A binder at this site on the ASCH domain-containing protein from unclassified Candidatus Gracilibacteria faced a chemically mixed surface. Proline and aromatic side chains, which suit nonpolar packing, lay among amides and charged groups, which are costly to bury without polar partners. All structures and binding outcomes described here were computed, and none was measured experimentally.

Target sequence: MRTYLLNVQEPYKTFILNGEKTFEGRLNKGKFAEMKVGDFLKLENTREKFEIISKNIFANFSKMMENLGFEKVIPDAESIDDAVNNVYYKFYSPEDEKKFGVVAIEIKKI

Starting nanobody sequence: QVQLVESGGGLVQPGGSLRLSCAASGFTLSTYLASWVRQAPGEGFEWVSSIFKGRPITDGDSAKGRFTTSRDDAKNTLYLQMSNLQPEDTGVYYCATYRRRPSGGYTESWGQGTQVTVSS

Co-folded model of the target and the binder:
């Protein structure tokens, strides 16, 4: 059972803290591939602690958001296409998305 | 010009109440995520509460139900009603907003802060 320290950019940090964002979506690699249900997350410079309560793997960000509801991932996006093209593809390439796939971790404040 | 101005801070006794205001100008506050954040002396920033669109979102662990966040759309103003204040609530209270640009990314705006001091 491990605790991971994440430095999440605003406003996504606040969306996590206020409960609007309950899923963190990333490429399925590195520490995000290693995270397990029952592990914990702390956000840098906060008192709140979160438990990872689910972990799901998807072929791509679009499929992830179709299954989870994009509002739980990117609360202020206007659509799945908006979230993919204007948020995720700003940080990740479609080639890496295809190579690694996507992991969504569901978090609950404890 | 975008501006956030906090007011309503002051010196109160333990158990007292204050209502903080954050007047916004240059944009429509209700469209965006808006937050109350505080900083105790010598400490980092701590999220207190936020509101997103039409839904008020409750406060963080440190407030434990003592604080209520609200917004008056006609006055374009965010409020923090604080009750049963304790010495650990002492600090500078800021409002902050994150306005999403049409092309992606965010414009971040903060007020200057208002001091809250809880002391007997």
């Amino acid at each position: 059972m491990r605790t991971y320290l994440l430095n999440v950019q605003e406003p996504y940090k606040t969306f996590i803290l206020n409960g609007e964002k309950t899923f963190e979506g990333r490429l399925n690699k590195g520490k995000f591939a290693e995270m397990k249900v029952g592990d914990f997350l702390k956000l840098e410079n906060t008192r709140e602690k979160f438990e990872i309560i689910s972990k799901n793997i998807f072929a791509n960000f679009s499929k992830m958001m179709e299954n989870l509801g994009f509002e739980k991932v990117i609360p202020d996006a206007e659509s799945i296409d908006d979230a993919v093209n204007n948020v995720y593809y700003k940080f990740y390439s479609p080639e890496d998305e295809k190579k690694f796939g996507v992991v969504a971790i569901e978090i609950k404040k404890i | 010009q975008v501006q956030l101005v906090e007011s309503g801070g002051g010196l109160v006794q333990p158990g007292g109440s204050l209502r903080l205001s954050c007047a916004a100008s240059g944009f429509t506050l209700s469209t965006y995520l808006a937050s109350w954040v505080r900083q105790a002396p010598g400490e980092g920033f701590e999220w207190v509460s936020s509101i997103f669109k039409g839904r008020p979102i409750t406060d963080g662990d440190s407030a434990k139900g003592r604080f209520t966040t609200s917004r008056d759309d006609a006055k374009n103003t965010l409020y923090l009603q604080m009750s049963n204040l304790q010495p650990e609530d002492t600090g500078v209270y800021y409002c902050a907003t994150y306005r999403r640009r049409p092309s992606g990314g965010y414009t971040e705006s903060w007020g200057q802060g208002t001091q809250v001091t809880v002391s007997s």

Residues were numbered sequentially along each chain, without an antibody numbering scheme. In the starting model, the nanobody lay against the target helix bearing P11, Y12, T14, F15 and N18, and reached acidic residues nearby. Each candidate was compared with the parent sequence, meaning the best design up to that point. All substitutions were in the binder.

## Positions 98 and 104

The first candidate changed Y to F at position 98 and G to L at position 104, both in CDR3, and was expected to reduce affinity. F98 kept the tyrosine's contacts with target E10 and P11 and added T14, while L104 lost the glycine's marginal contact with target N86. These small differences did not explain the decline, and the parent sequence was retained.

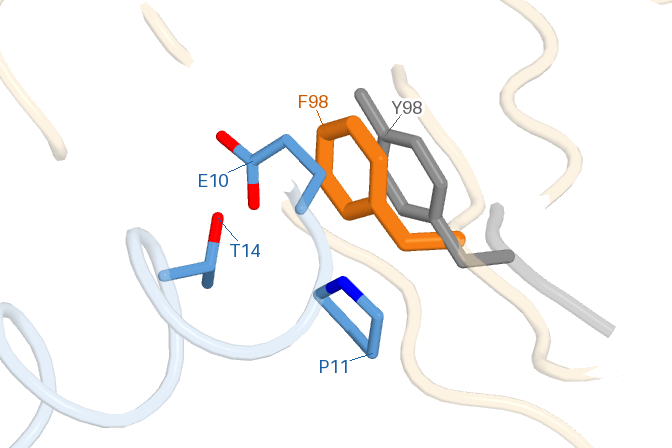
Y to F at position 98 near target E10, P11 and T14, with the old side chain gray, the new one orange and target residues blue. The close-ups each come from a single predicted structure, whose polar contacts are dashed; the discussion ignores those that don't recur across predictions.

## Positions 33 and 50

Changing L to F at position 33 (CDR1) and S to G at position 50 (CDR2) was expected to reduce affinity sharply. L33 had rested against target P11, T14 and F15, and S50 had hydrogen-bonded to target N18. The rejected candidate could not be placed reliably, so crowding by the ring and loss of the hydroxyl both remained possible causes.

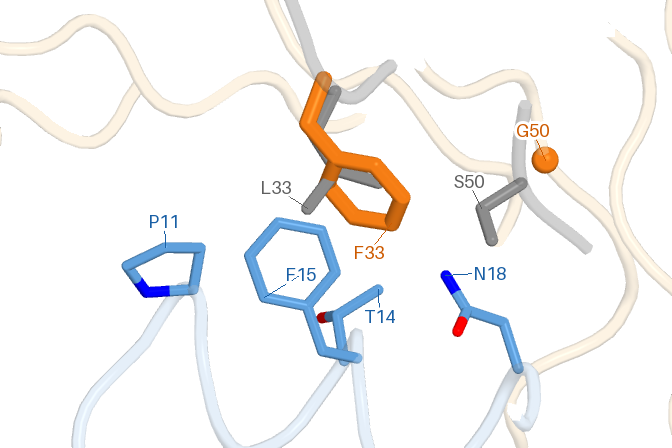
L to F at position 33 and S to G at position 50, with target P11, T14, F15 and N18.

## Positions 57 and 106

The substitutions I to R at position 57 (CDR2) and Y to M at position 106 (CDR3) were expected to enhance affinity. R57 kept the isoleucine's contact with target N18, added a hydrogen bond to its backbone and reached target E20, a suitable neighbor for a cation. M106 held target P11 but gave up Y12 and D76, while binder R100 gained a salt bridge to D76. Neither substitution could be credited alone, and both entered the parent sequence.

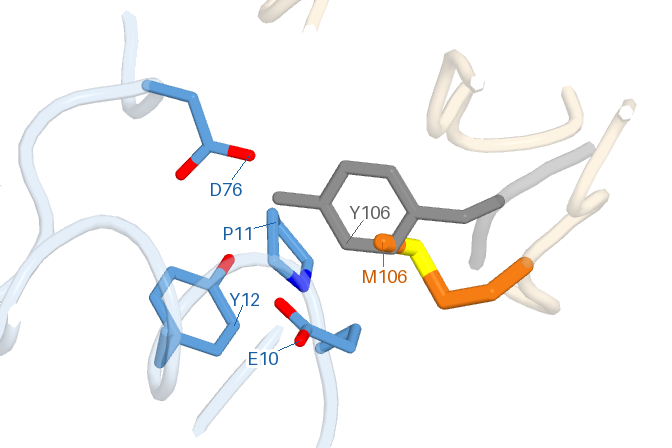
Y to M at position 106, with target E10, P11, Y12 and D76.

## Positions 52 and 106

The next candidate changed F to W at position 52 (CDR2) and M back to Y at position 106, and was expected to enhance affinity. W52 still met target F15 and D76 but exchanged P75 for E20. Y106 lay against target P11, Y12 and D76 and hydrogen-bonded to the latter two, although binder R100 lost its bridge to D76. Rings bearing polar groups plausibly suited this mixed surface, and both were carried forward.

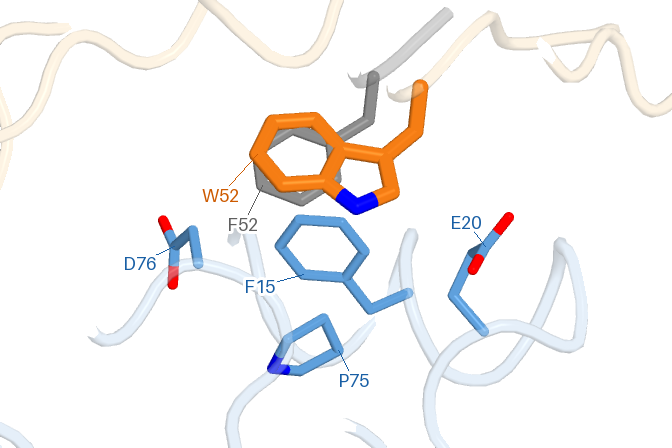
F to W at position 52, with target F15, E20, P75 and D76.

## Positions 59 and 103

A large reduction in affinity was expected from D to Y at position 59 (CDR2) with S to E at position 103 (CDR3). D59 had sat near the like-charged target E48, and S103 had formed a backbone hydrogen bond with target K90. Neither replacement made a lasting contact, and the nanobody shifted, separating its W47 and S50 from target N18. That loss may have outweighed any relief of repulsion, and the pair was discarded.

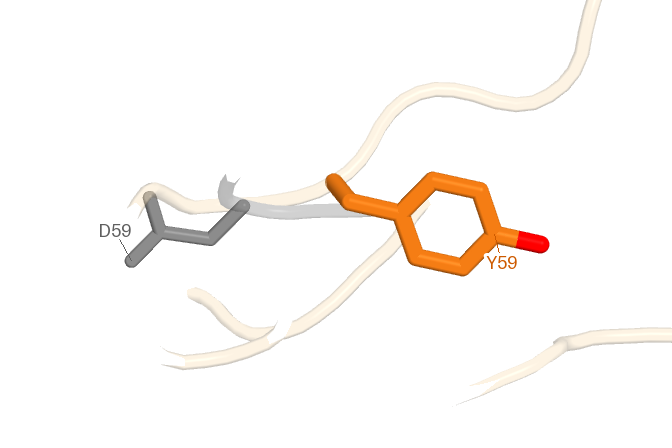
D to Y at position 59, with the old binder overlaid on the new pose and no target residue near enough to draw.

## Positions 55 and 57

Replacing R with A at position 55 and R with T at position 57, both in CDR2, was expected to reduce affinity. A55 lost the salt bridge to target E20, and T57 still touched target N18 but no longer bonded to its backbone. The shorter, neutral side chains apparently could not reach these acceptors, and both arginines were kept.

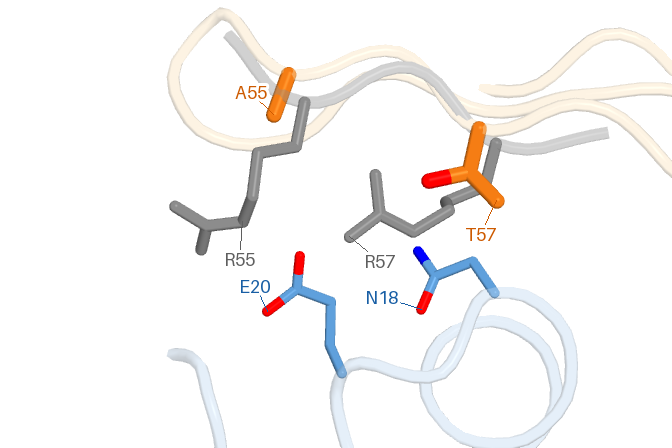
R to A at position 55 and R to T at position 57, with target N18 and E20.

## Positions 50 and 106

With S to T at position 50 and Y to I at position 106, affinity was expected to fall steeply. T50 preserved the hydrogen bond to target N18 and added packing there. I106 retained only target P11, losing Y12 and D76, while binder R100 regained its bridge to D76. Methionine had shown the same pattern in a favorable candidate, so the lost contacts did not fully explain the result. Branching at either position may have contributed, and neither substitution was kept.

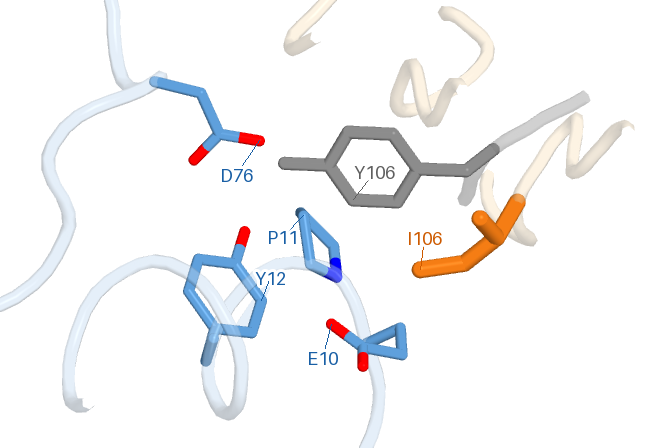
Y to I at position 106, with target E10, P11, Y12 and D76.

## Positions 100 and 104

In CDR3, R to N at position 100 with G to L at position 104 was expected to reduce affinity greatly. R100 had bonded to the backbone of target D76 and formed a salt bridge with D82, whereas the shorter, neutral N100 met only P11. L104 again found no partner. The pose moved, weakening the contacts of binder W47, S103 and Y106, and the candidate was dropped.

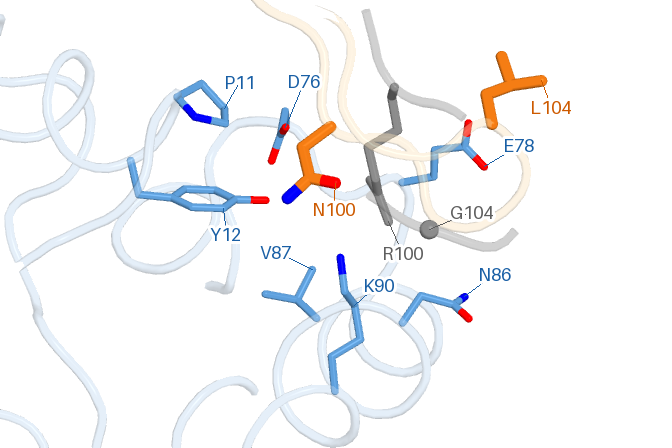
R to N at position 100 and G to L at position 104, with target P11, Y12, D76, E78, N86, V87 and K90.

## Positions 50 and 57

This candidate combined S to R at position 50 with R to I at position 57 and was expected to reduce affinity severely. Both original residues had hydrogen-bonded to target N18, and no dependable binding mode emerged without them. Because the starting design had accommodated I57, the bulky R50 was the likelier cause. The parent sequence stood.

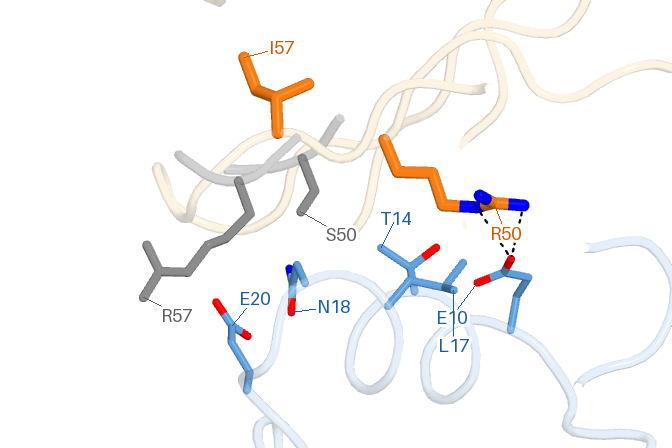
S to R at position 50 and R to I at position 57, with target E10, T14, L17, N18 and E20.

## Position 33

On its own, L to I at position 33 was expected to leave affinity essentially unchanged. The isomer kept target T14 and F15 but lost P11, and binder S103 lost its backbone bond to target K90. Either aliphatic shape appeared adequate, and leucine was retained.

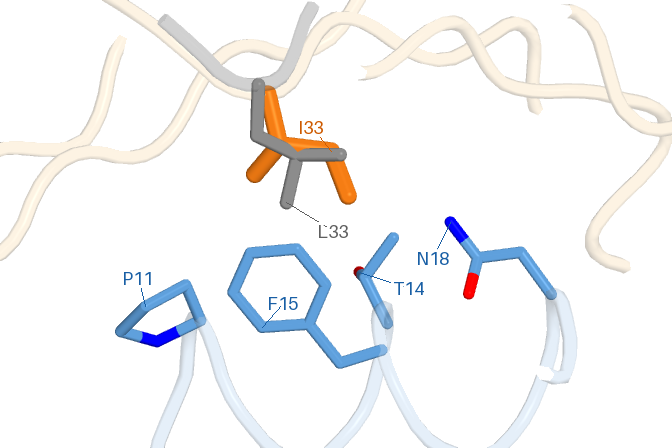
L to I at position 33, with target P11, T14, F15 and N18.

## Positions 33 and 106

Pairing L to I at position 33 with Y to G at position 106 was expected to reduce affinity substantially. I33 behaved as before, but G106 lost all of the tyrosine's contacts with target P11, Y12 and D76. Binder R100 bridged to D76 and reached target V87, apparently without compensating. Since I33 alone had been neutral, the penalty pointed to removal of the side chain at 106, and the pair was rejected.

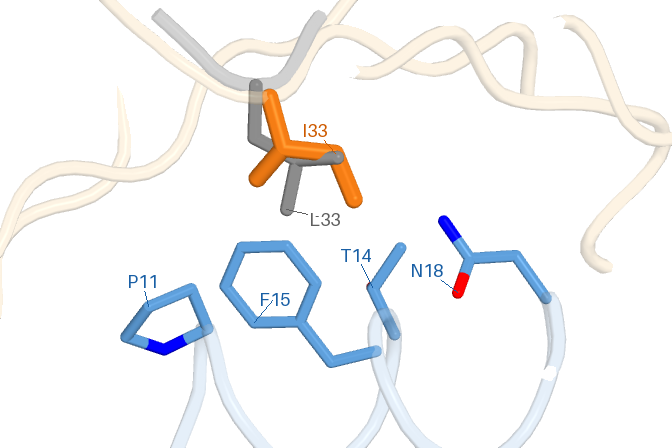
L to I at position 33, with target P11, T14, F15 and N18.

## Position 105

The single CDR3 substitution G to T at position 105 was expected to enhance affinity. The glycine had grazed target N86, and the threonine only brushed target K90. Elsewhere, binder P102 gained a backbone hydrogen bond to N86 and binder R100 settled against target D76, while binder S103 lost its bond to K90. The benefit therefore seemed indirect, perhaps because threonine restricted the loop's conformation. T105 joined the parent sequence.

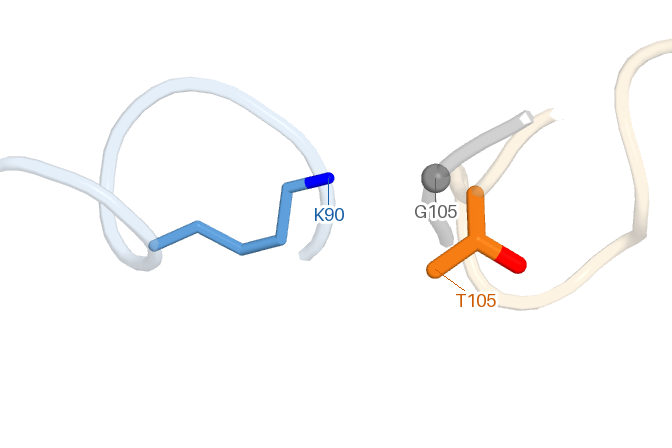
G to T at position 105, with target K90.

## Positions 50 and 103

Affinity was expected to drop markedly with S to A at position 50 and S to D at position 103. A50 touched target N18 but could not hydrogen-bond to it, and D103 remained peripheral, near target N86 and K90. Binder D59 lost a salt bridge to target R47, and binder D61 approached the like-charged target E48. Either the missing hydroxyl or the added charge could have been responsible, and neither was adopted.

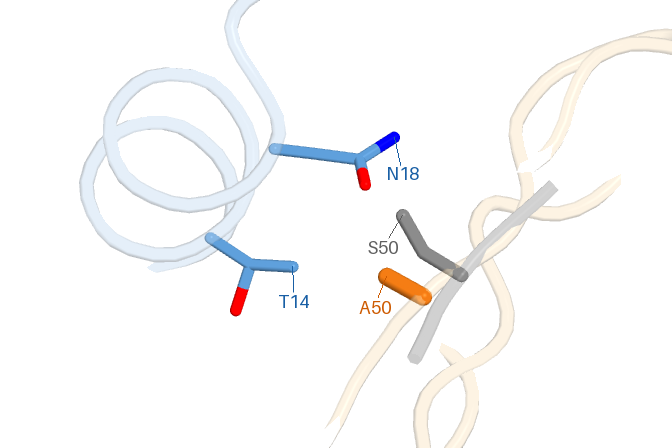
S to A at position 50, with target T14 and N18.

## Positions 100 and 102

Two CDR3 substitutions, R to L at position 100 and P to M at position 102, were expected to reduce affinity strongly. L100 lost target D76 and D82, M102 lost the backbone bond to target N86, and binder Y106 no longer lay against D76. A nonpolar side chain seemed a poor match for the aspartates, and the parent sequence was kept.

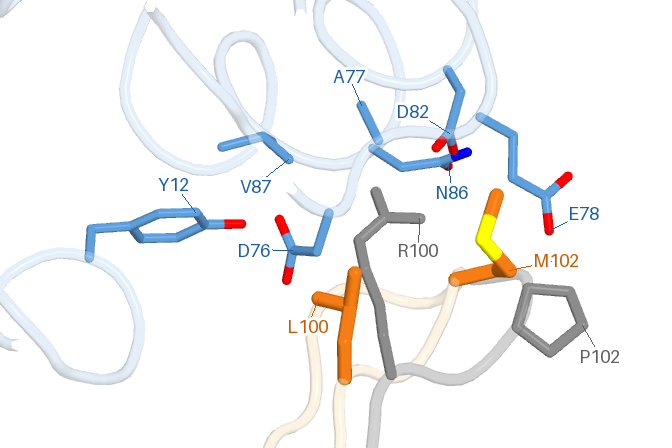
R to L at position 100 and P to M at position 102, with target Y12, D76, A77, E78, D82, N86 and V87.

## Positions 103 and 104

Little change in affinity was expected from S to R at position 103 with G to N at position 104. R103 stayed marginal, like the serine. Unlike the glycine, N104 hydrogen-bonded to target Y12, met N86 and V87, and made a backbone bond with K90. However, binder P102 lost its bond to N86 and binder Y106 its packing against target D76. Gains and losses apparently canceled, and the pair was not carried forward.

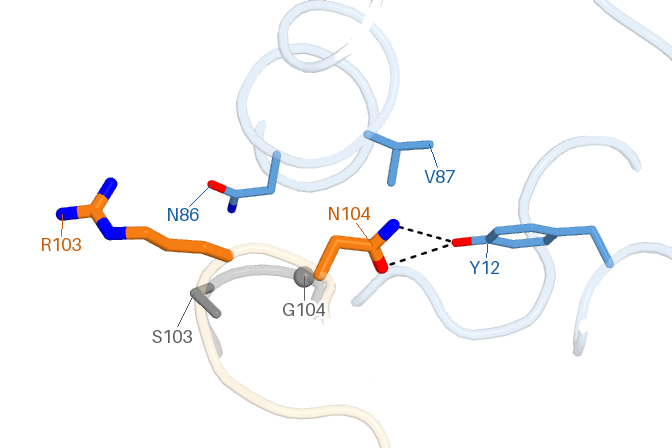
S to R at position 103 and G to N at position 104, with target Y12, N86 and V87.

## Positions 98 and 100

Changing Y to G at position 98 and R to T at position 100 was expected to reduce affinity drastically. This removed the ring that had covered target E10 and P11 and the cation that had engaged target D76 and D82. The modeled placement was too uncertain to assign new contacts, and the candidate was discarded.

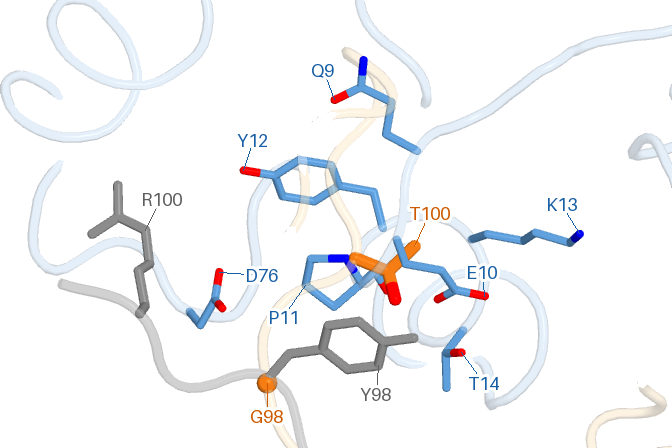
Y to G at position 98 and R to T at position 100, overlaid on the earlier pose, with target Q9, E10, P11, Y12, K13, T14 and D76.

## Positions 52 and 98

The combination of W to Y at position 52 and Y to H at position 98 was expected to reduce affinity heavily. Both new rings kept their predecessors' partners, so direct contacts did not explain the result. Elsewhere, binder D59, P102 and Y106 lost polar links to target R47, N86 and Y12, respectively, and binder R38 neared the like-charged R47. The smaller rings may have seated the nanobody differently, and neither was kept.

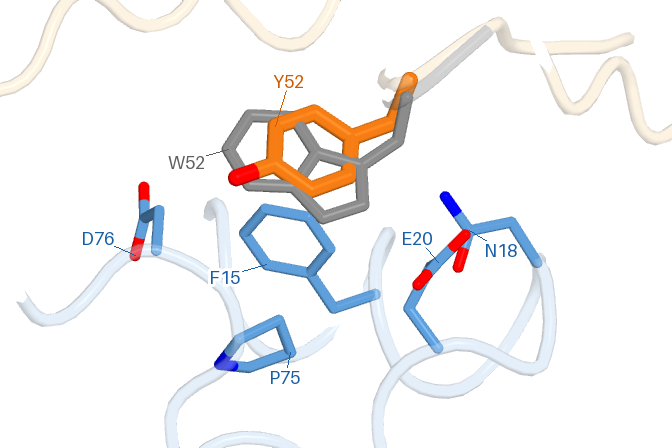
W to Y at position 52, with target F15, N18, E20, P75 and D76.

## Position 100

Alone, R to P at position 100 was expected to cause a large reduction in affinity. P100 lost target D76 and D82, and binder D59, P102 and Y106 lost interactions with target R47, N86 and D76, respectively. Proline may have distorted the loop, but every replacement at this position had also removed the positive charge, suggesting a shared cause. R100 was retained.

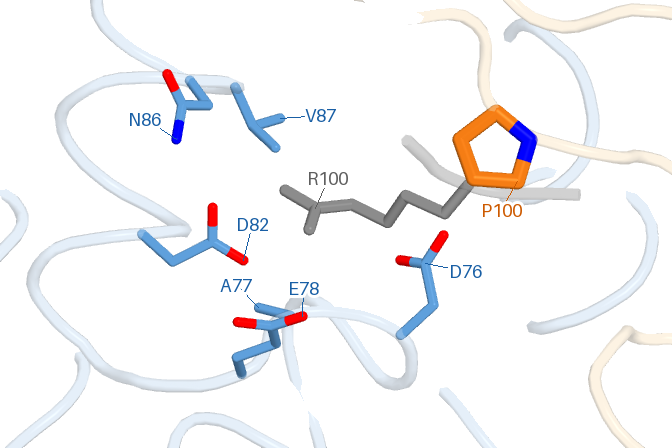
R to P at position 100, with target D76, A77, E78, D82, N86 and V87.

## The resulting design

The best design carried F to W at position 52, I to R at position 57 and G to T at position 105. Its interface was modeled with confidence, and it was expected to enhance affinity greatly over the starting nanobody.

Final sequence: QVQLVESGGGLVQPGGSLRLSCAASGFTLSTYLASWVRQAPGEGFEWVSSIWKGRPRTDGDSAKGRFTTSRDDAKNTLYLQMSNLQPEDTGVYYCATYRRRPSGTYTESWGQGTQVTVSS

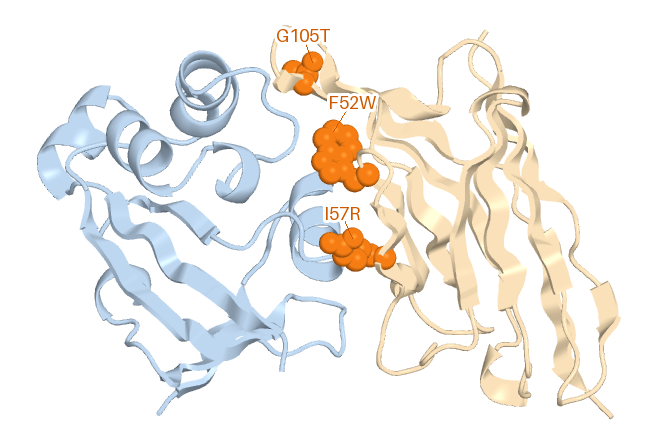
The final complex, with the target pale blue, the binder pale orange and side chains differing from the start as orange spheres.

The predictions favored nonpolar packing along the target helix, bordered by matched polar groups. Binder L33 and framework W47 covered the region around target T14, and either leucine or isoleucine served at 33. Large rings bearing polar groups were favored at 52, 98 and 106, where they met target F15, P11, Y12 and neighboring acids. Target N18 was best served by a small hydroxyl side chain at 50 and a long donor at 57.

Arginines at 55 and 100 complemented target E20 and D82, while binder E46, D59 and D61 paired with target R47. Threonine was preferred to glycine at 105, probably through loop shape.

The predictions most directly disfavored proline in place of R100 and glycine in place of Y106. On the weaker evidence of paired substitutions, they also argued against other neutral residues at 100, replacing S50 or Y98, shortening the CDR2 arginines, an acid at 103 and leucine at 104.